Researcher: The target is flagellar protein FlgN from an Opitutae bacterium: MTKHSIDFSYFLESLETFESLLHAETQAIAAKHLDTIEEIIDRKDEGLRLLLHSKGKLGNHGEEASMANEMVEQVLDLQEKNAESFRRLFDRQFKLNRGEDTEEKPREKKMRRAYLKSSQENLPRFDS

The starting antibody Fv, numbered sequentially along each chain, is: VH: QVQLVQSGAEVQKPGASVKVSCKASGYTFTFSAINWVRQATGQGLEWMGWMKPKWGLSGYAQKFQGRVTLTRNTSISTAYMELTSLRSEDTAVYYCATRVNPFGPFSGGFDYWGQGTLVTVSS VL: DIQLTQSPSSLSASVGDSVTITCRASQGIDKQLAWYQQRPGKVPEVLIYAADNLQSGVPSRFSGSGSGTDFTLTISSLQPEDVATYYCQKEMYPDHTFGQGTRLEIK

Modelled complex:
């Protein structure tokens, strides 16, 4: 029978929450809902902090730590895919704005910078 | 629209097993745990366990450890609950439930419930 | 194991009344508590999550409060459709234990 430690249970809860945010982000990027993307950026920062904290409590050895490493890797892959989709959204928007009035608006520039900064702060990769 | 649709009512004898299915639609099946809850007639809700479809991991309430198995088939977005060594006190309505809200706190209640499956155990 | 004890087990009130149901956890669970309504013949529905957050689509006459071990669900201006059994639930992994329920009737 599989009985999970308390630390692994907290990790799974943190992982589920963060994954849910990433999936909402995928939808918001596809729908070009910029206000929703901005809200998700803020929630992702808190979610990531809690995920790293809970993963850290598991350490790097044992079956639970090994499974958690694989789970984090898949989450990082989803985050990378979302980051690429987000970059394409803003790159396309910038090209569309290249008429007479082509400069990126201040709010859009701020959001792009915040999002790209968040994407560049990678989760630690762990050995399995 | 999120839906959880369960298999139909079952009648079983003591000592037999039962397997209830729960088909999910309207969200990505692998993104949220499926929980199983039962309710005997006129009684309260009793949580049985969770199953995370993406990972195939399950956890069980201590009362059910060893008798319940939670599984899934991701290709058809379906979760299963199998209960063995049935007794008359296992007569209950069995629900599947999930949490899909991405903007809630790190924990939250079960947003969506299946319609329930009556399992009757009688000699 | 963390146990949840609801009080009262049942109550009867009139339309327009304000009622309060309590839930006590045997150990602290911060704000990781949900409240559910189960109308007769229906599946349970979440009303409140994280102790005091109203679920989308739930009337504002429902509210929750509490932290740690003592939690309350309040229904202000009771309506006929509020006839139900109400449950608290621990939201925290590994176990999602329910309280025993509180049956509400309308006079």

Modeller: All structures here are computed, and the binding effects are predicted from them, not measured.

Researcher: Evaluate heavy Val100Leu: better binder, worse binder, or equivalent?

Modeller: A better binder, as predicted, and it becomes the incumbent. Neither side chain at this CDR-H3 position steadily touches the target, but light Tyr93 gains contacts with target Ile6 and Tyr10. Any benefit is presumably indirect.

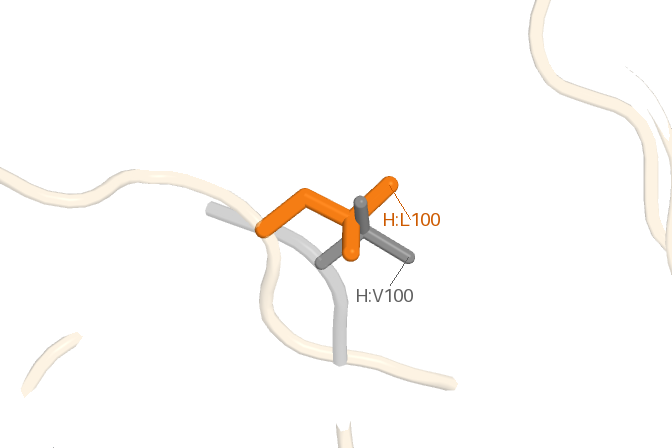
Heavy Val100Leu, old side chain gray and new orange, with no target residue (otherwise blue) near enough to draw. Throughout, dashed lines are the polar contacts of just the one model drawn; the text goes by what most predictions agree on, which may be fewer bonds.

Researcher: Does the heavy Ser32Arg + heavy Lys52Glu mutant hold on more tightly?

Modeller: Seemingly not; its predicted grip loosens. Heavy Arg32 hydrogen-bonds to target Ser20, but heavy position 52, in CDR-H2, loses its salt bridge to target Glu16 and its packing against Leu12. Placing an acid beside another acid is a plausible cost.

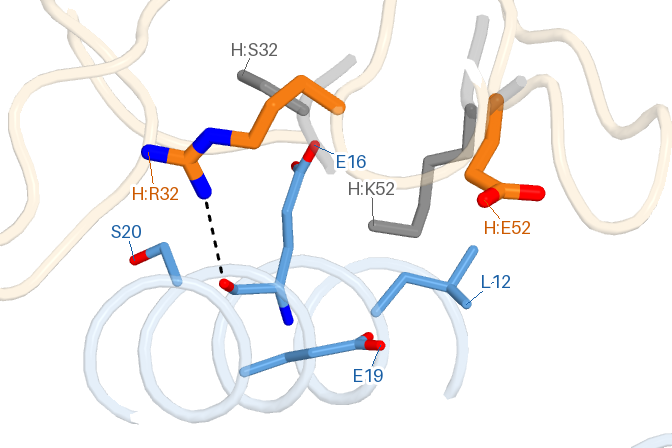
Heavy Ser32Arg + heavy Lys52Glu with target Leu12, Glu16, Glu19 and Ser20.

Researcher: Does heavy Phe31Tyr + heavy Ser58Ala still hold on as well as the incumbent?

Modeller: Yes, about as well in the prediction, so the incumbent stays. Either ring at heavy position 31 rests against target His23. Heavy position 58 bonds to target His4 through its backbone, which alanine also supplies.

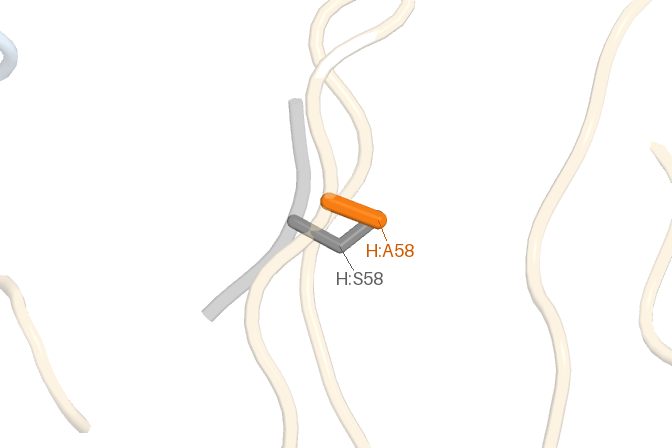
Heavy Ser58Ala, with no target residue near enough to draw.

Researcher: Evaluate heavy Lys52Arg + light Tyr93Phe: better, worse, or equivalent?

Modeller: Predicted to be equivalent, and not adopted. Arginine preserves the salt bridge to target Glu16. The phenylalanine, in CDR-L3, still lies against target Ser9 and Tyr10, though it lacks the hydroxyl that bonded to the backbone of Ile6.

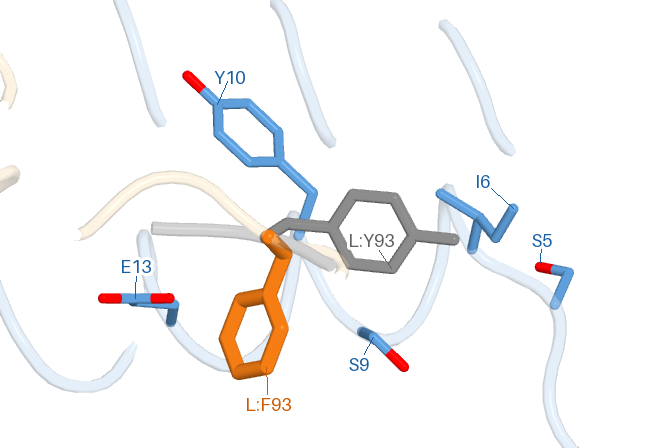
Light Tyr93Phe with target Ile6, Ser9, Tyr10 and Glu13.

Researcher: Does heavy Ala33Arg + heavy Phe103Gln grip more tightly?

Modeller: Seemingly not; the modelled hold weakens. The arginine pairs with target Glu13 and Glu16, but heavy Lys52 loses its own bridge. Glutamine gives up the ring's packing against target Glu39, Ile40 and Arg43. Either loss could matter.

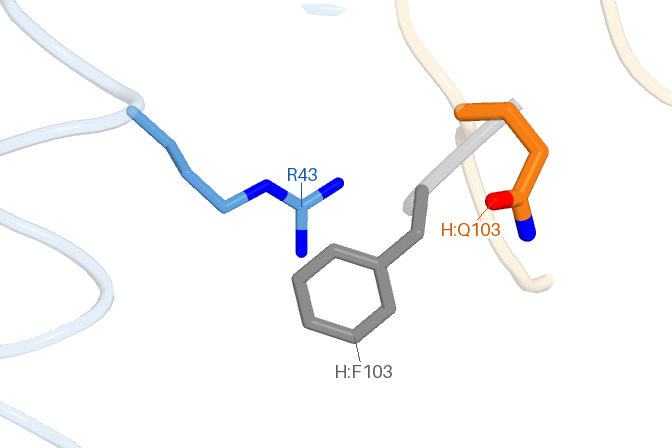
Heavy Phe103Gln with target Arg43, the old binder overlaid on the new pose.

Researcher: Does heavy Ala33Tyr + light Tyr49Asn hold on as well as the incumbent?

Modeller: No, it is predicted to hold far less well. The new tyrosine presses against target Glu16, while heavy Lys52 loses its contacts with target Glu16 and Leu12, which suggests crowding. The light framework position has no steady target contact either way, though an indirect effect remains possible.

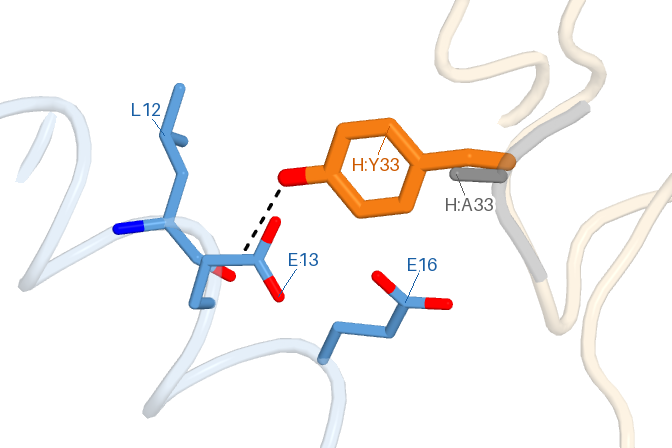
Heavy Ala33Tyr with target Leu12, Glu13 and Glu16.

Researcher: Is heavy Leu57Tyr + light Tyr93Arg better, worse, or equivalent?

Modeller: A far worse binder, by prediction. Heavy Leu57 sat against hydrophobic target Phe8, Leu12 and Met67, and light Tyr93 against target Ile6, Ser9 and Tyr10. The mutant cannot be placed reliably, so its contacts are unknown and neither edit can be singled out.

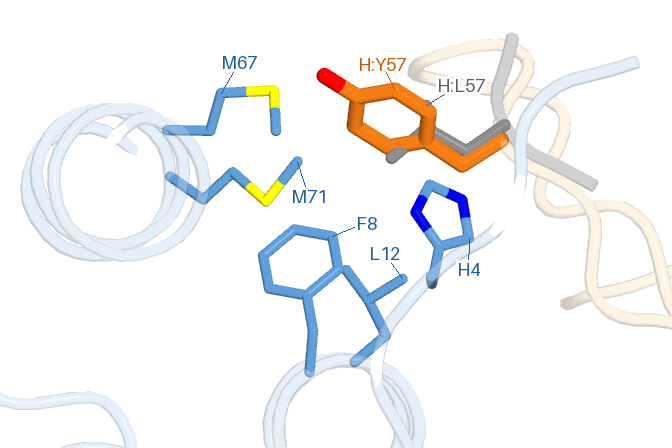
Heavy Leu57Tyr with target Phe8, Leu12, Met67 and Met71.

Researcher: Does heavy Lys52Arg + heavy Pro102Leu + light His96Phe hold on more tightly?

Modeller: Seemingly yes; predicted binding improves, making this the incumbent. Arginine bridges both target Glu13 and Glu16, where lysine reached only Glu16. Leucine keeps contact with target Ser20, and phenylalanine drops histidine's hydrogen bond to Glu13. The wider charge pairing may help, but the same arginine brought no gain alongside light Tyr93Phe.

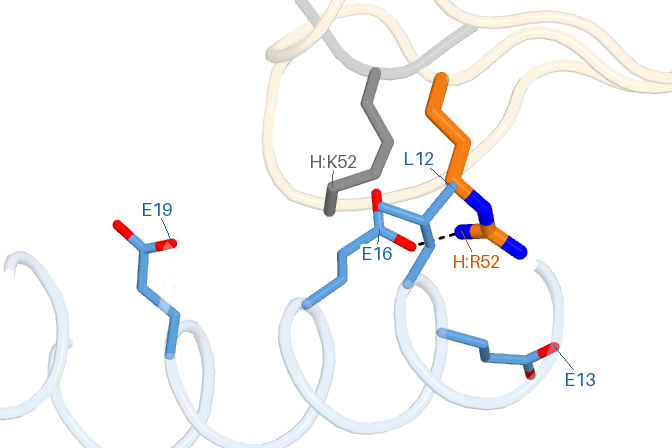
Heavy Lys52Arg with target Leu12, Glu13, Glu16 and Glu19.

Researcher: Does heavy Phe31Pro + heavy Phe106Tyr still hold on as well?

Modeller: No, its computed hold is weaker. Proline stays against target His23 and trades Ser20 for Glu19. The tyrosine keeps target Tyr10 but loses phenylalanine's packing against Glu13 and Ser14, perhaps because the added hydroxyl fits poorly.

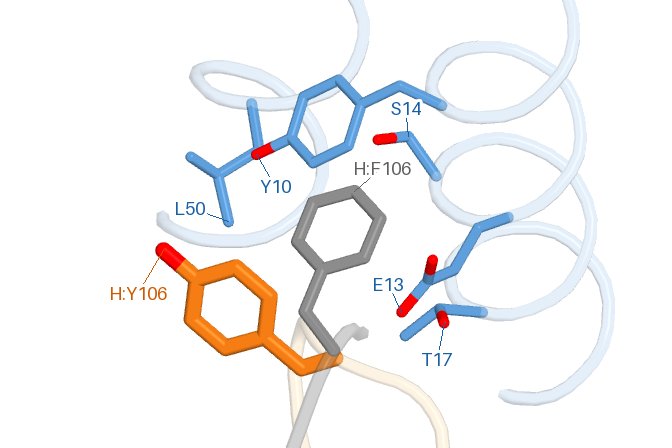
Heavy Phe106Tyr with target Tyr10, Glu13 and Ser14.

Researcher: Evaluate heavy Pro105Met + light Pro94Met.

Modeller: A worse binder in the prediction. The heavy position moves from target Leu50 to Thr17 and Glu46, and the light one from target Ile6 to Leu12 and Glu13. Both methionines find partners, so the cost may lie in losing proline's loop rigidity.

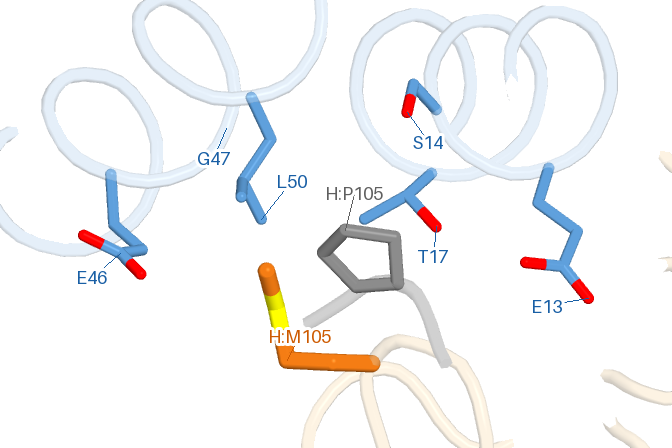
Heavy Pro105Met with target Thr17, Glu46 and Leu50.

Researcher: Does heavy Ser32Asn tighten the hold?

Modeller: Seemingly not; the modelled grip loosens. This CDR-H1 serine only grazes target Glu16, and asparagine brushes Glu16 and Ser20. The contacts do not explain the decline.

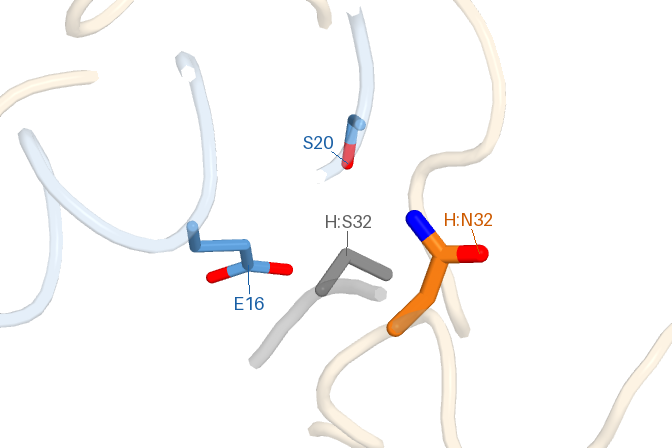
Heavy Ser32Asn with target Glu16 and Ser20.

Researcher: Does heavy Leu57Asn hold on as well as the incumbent?

Modeller: No, it is predicted to do far worse. Leucine lay against target His4, Phe8 and Leu12, and no dependable arrangement emerges with asparagine. As the edit stands alone and the two residues are similar in size, this patch probably needs a nonpolar partner.

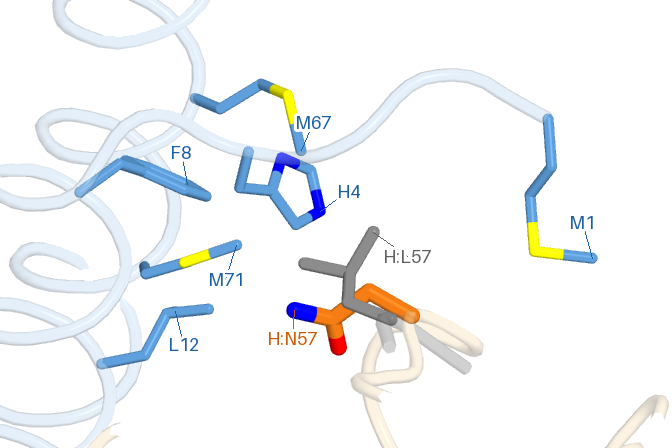
Heavy Leu57Asn with target His4, Phe8, Leu12 and Met67.

Researcher: Evaluate heavy Ser32His + heavy Phe103Val + light Pro94Trp.

Modeller: Predicted to bind worse. Histidine meets target Ser20, and tryptophan spreads over Met1, Ile6 and Ser9. Valine, however, loses phenylalanine's contacts with target Leu21, Glu39 and Arg43. Its shorter reach may outweigh those gains.

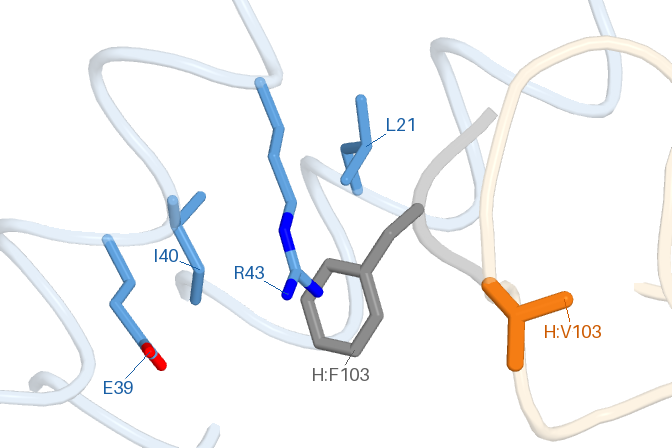
Heavy Phe103Val with target Leu21, Glu39, Ile40 and Arg43.

Researcher: Does heavy Ser58Ala + light Met92Gly hold on more tightly?

Modeller: Seemingly yes; its computed grip improves, and it becomes the incumbent. The alanine's backbone bonds to target His4, while the light position goes from grazing target Tyr10 to grazing Glu13. The binder shifts, bringing heavy Trp50 against target His4 and Leu12, and heavy Phe31 against target Leu78. Removing methionine's bulk might permit this, but the edits are not separated.

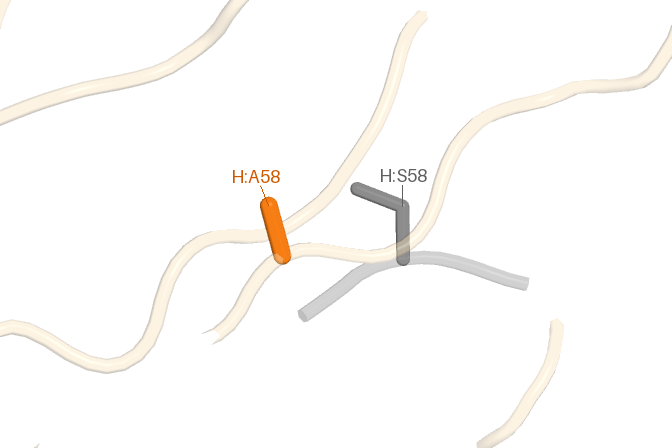
Heavy Ser58Ala, with no target residue within drawing range.

Researcher: Does heavy Phe31Asn + light Glu91Gly still hold on as well?

Modeller: No, its predicted hold is far weaker. Asparagine hydrogen-bonds to target His23 but loses the ring's hydrophobic contact with Leu78. Light Glu91 had no steady target contact, and glycine only skims target Glu13. Lost packing or a floppier CDR-L3 could be responsible.

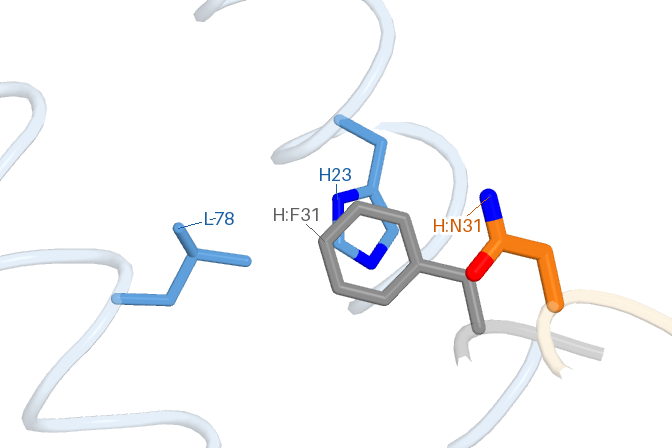
Heavy Phe31Asn with target His23 and Leu78.

Researcher: Evaluate heavy Trp55Leu + heavy Ala58Gln: better, worse, or equivalent?

Modeller: A better binder by prediction, and the new incumbent. Tryptophan touched target Leu15, Met71 and Gln74, whereas leucine settles against Met67 and Met71. Glutamine retains the backbone bond to target His4. Heavy Thr30 gains a hydrogen bond to target Gln74, possibly using space the tryptophan vacates.

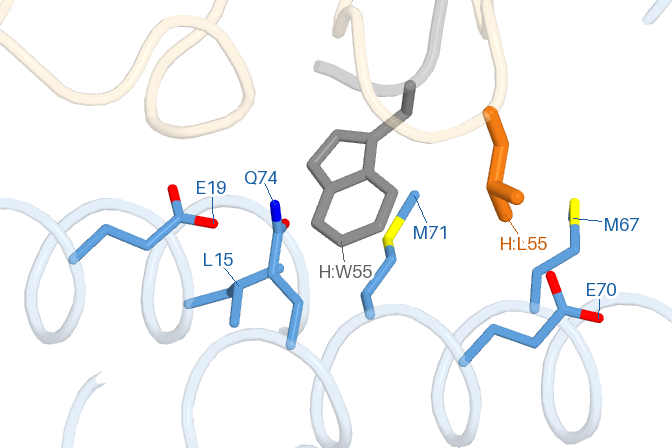
Heavy Trp55Leu with target Leu15, Met67, Met71 and Gln74.

Researcher: Which design is best overall?

Modeller: This incumbent, predicted to bind far better than the start: VH: QVQLVQSGAEVQKPGASVKVSCKASGYTFTFSAINWVRQATGQGLEWMGWMRPKLGLQGYAQKFQGRVTLTRNTSISTAYMELTSLRSEDTAVYYCATRLNLFGPFSGGFDYWGQGTLVTVSS VL: DIQLTQSPSSLSASVGDSVTITCRASQGIDKQLAWYQQRPGKVPEVLIYAADNLQSGVPSRFSGSGSGTDFTLTISSLQPEDVATYYCQKEGYPDFTFGQGTRLEIK

It carries heavy Lys52Arg + Trp55Leu + Ser58Gln + Val100Leu + Pro102Leu and light Met92Gly + His96Phe, and its interface is modelled with confidence.

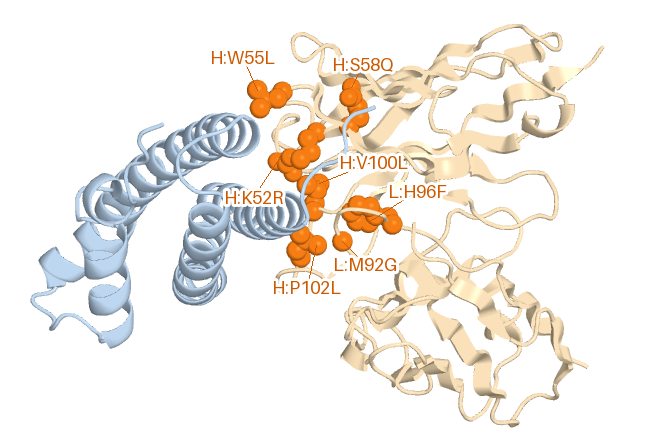
The final complex, target pale blue and binder pale orange, with side chains changed from the start as orange spheres.

Researcher: What does this target want from a binder?

Modeller: The predictions favor well-placed positive charge facing its acidic helix. Heavy Arg52 pairs with target Glu16 and Glu19, and heavy Arg99 with target Glu13 and Glu16.

Around those charges, they favor nonpolar packing: heavy Leu55 and Leu57 on the patch formed by target Phe8, Met67 and Met71, heavy Trp50 on target Leu12, and heavy Phe31 on target Leu22, Val75 and Leu78. Aromatic heavy Phe106 and light Tyr93 cover the stretch around target Glu13. Heavy position 58 bonds through its backbone and accepts several side chains.

The clearest thing to avoid is a polar replacement such as asparagine at heavy position 57, followed by enlarging heavy Ser32. Combined edits also caution, less directly, against bulk at heavy position 33, an acid at heavy position 52, removing the rings of heavy Phe31 or Phe103, and replacing heavy Pro105 or light Pro94. New contacts often fail to improve predicted binding when established ones are lost along the way.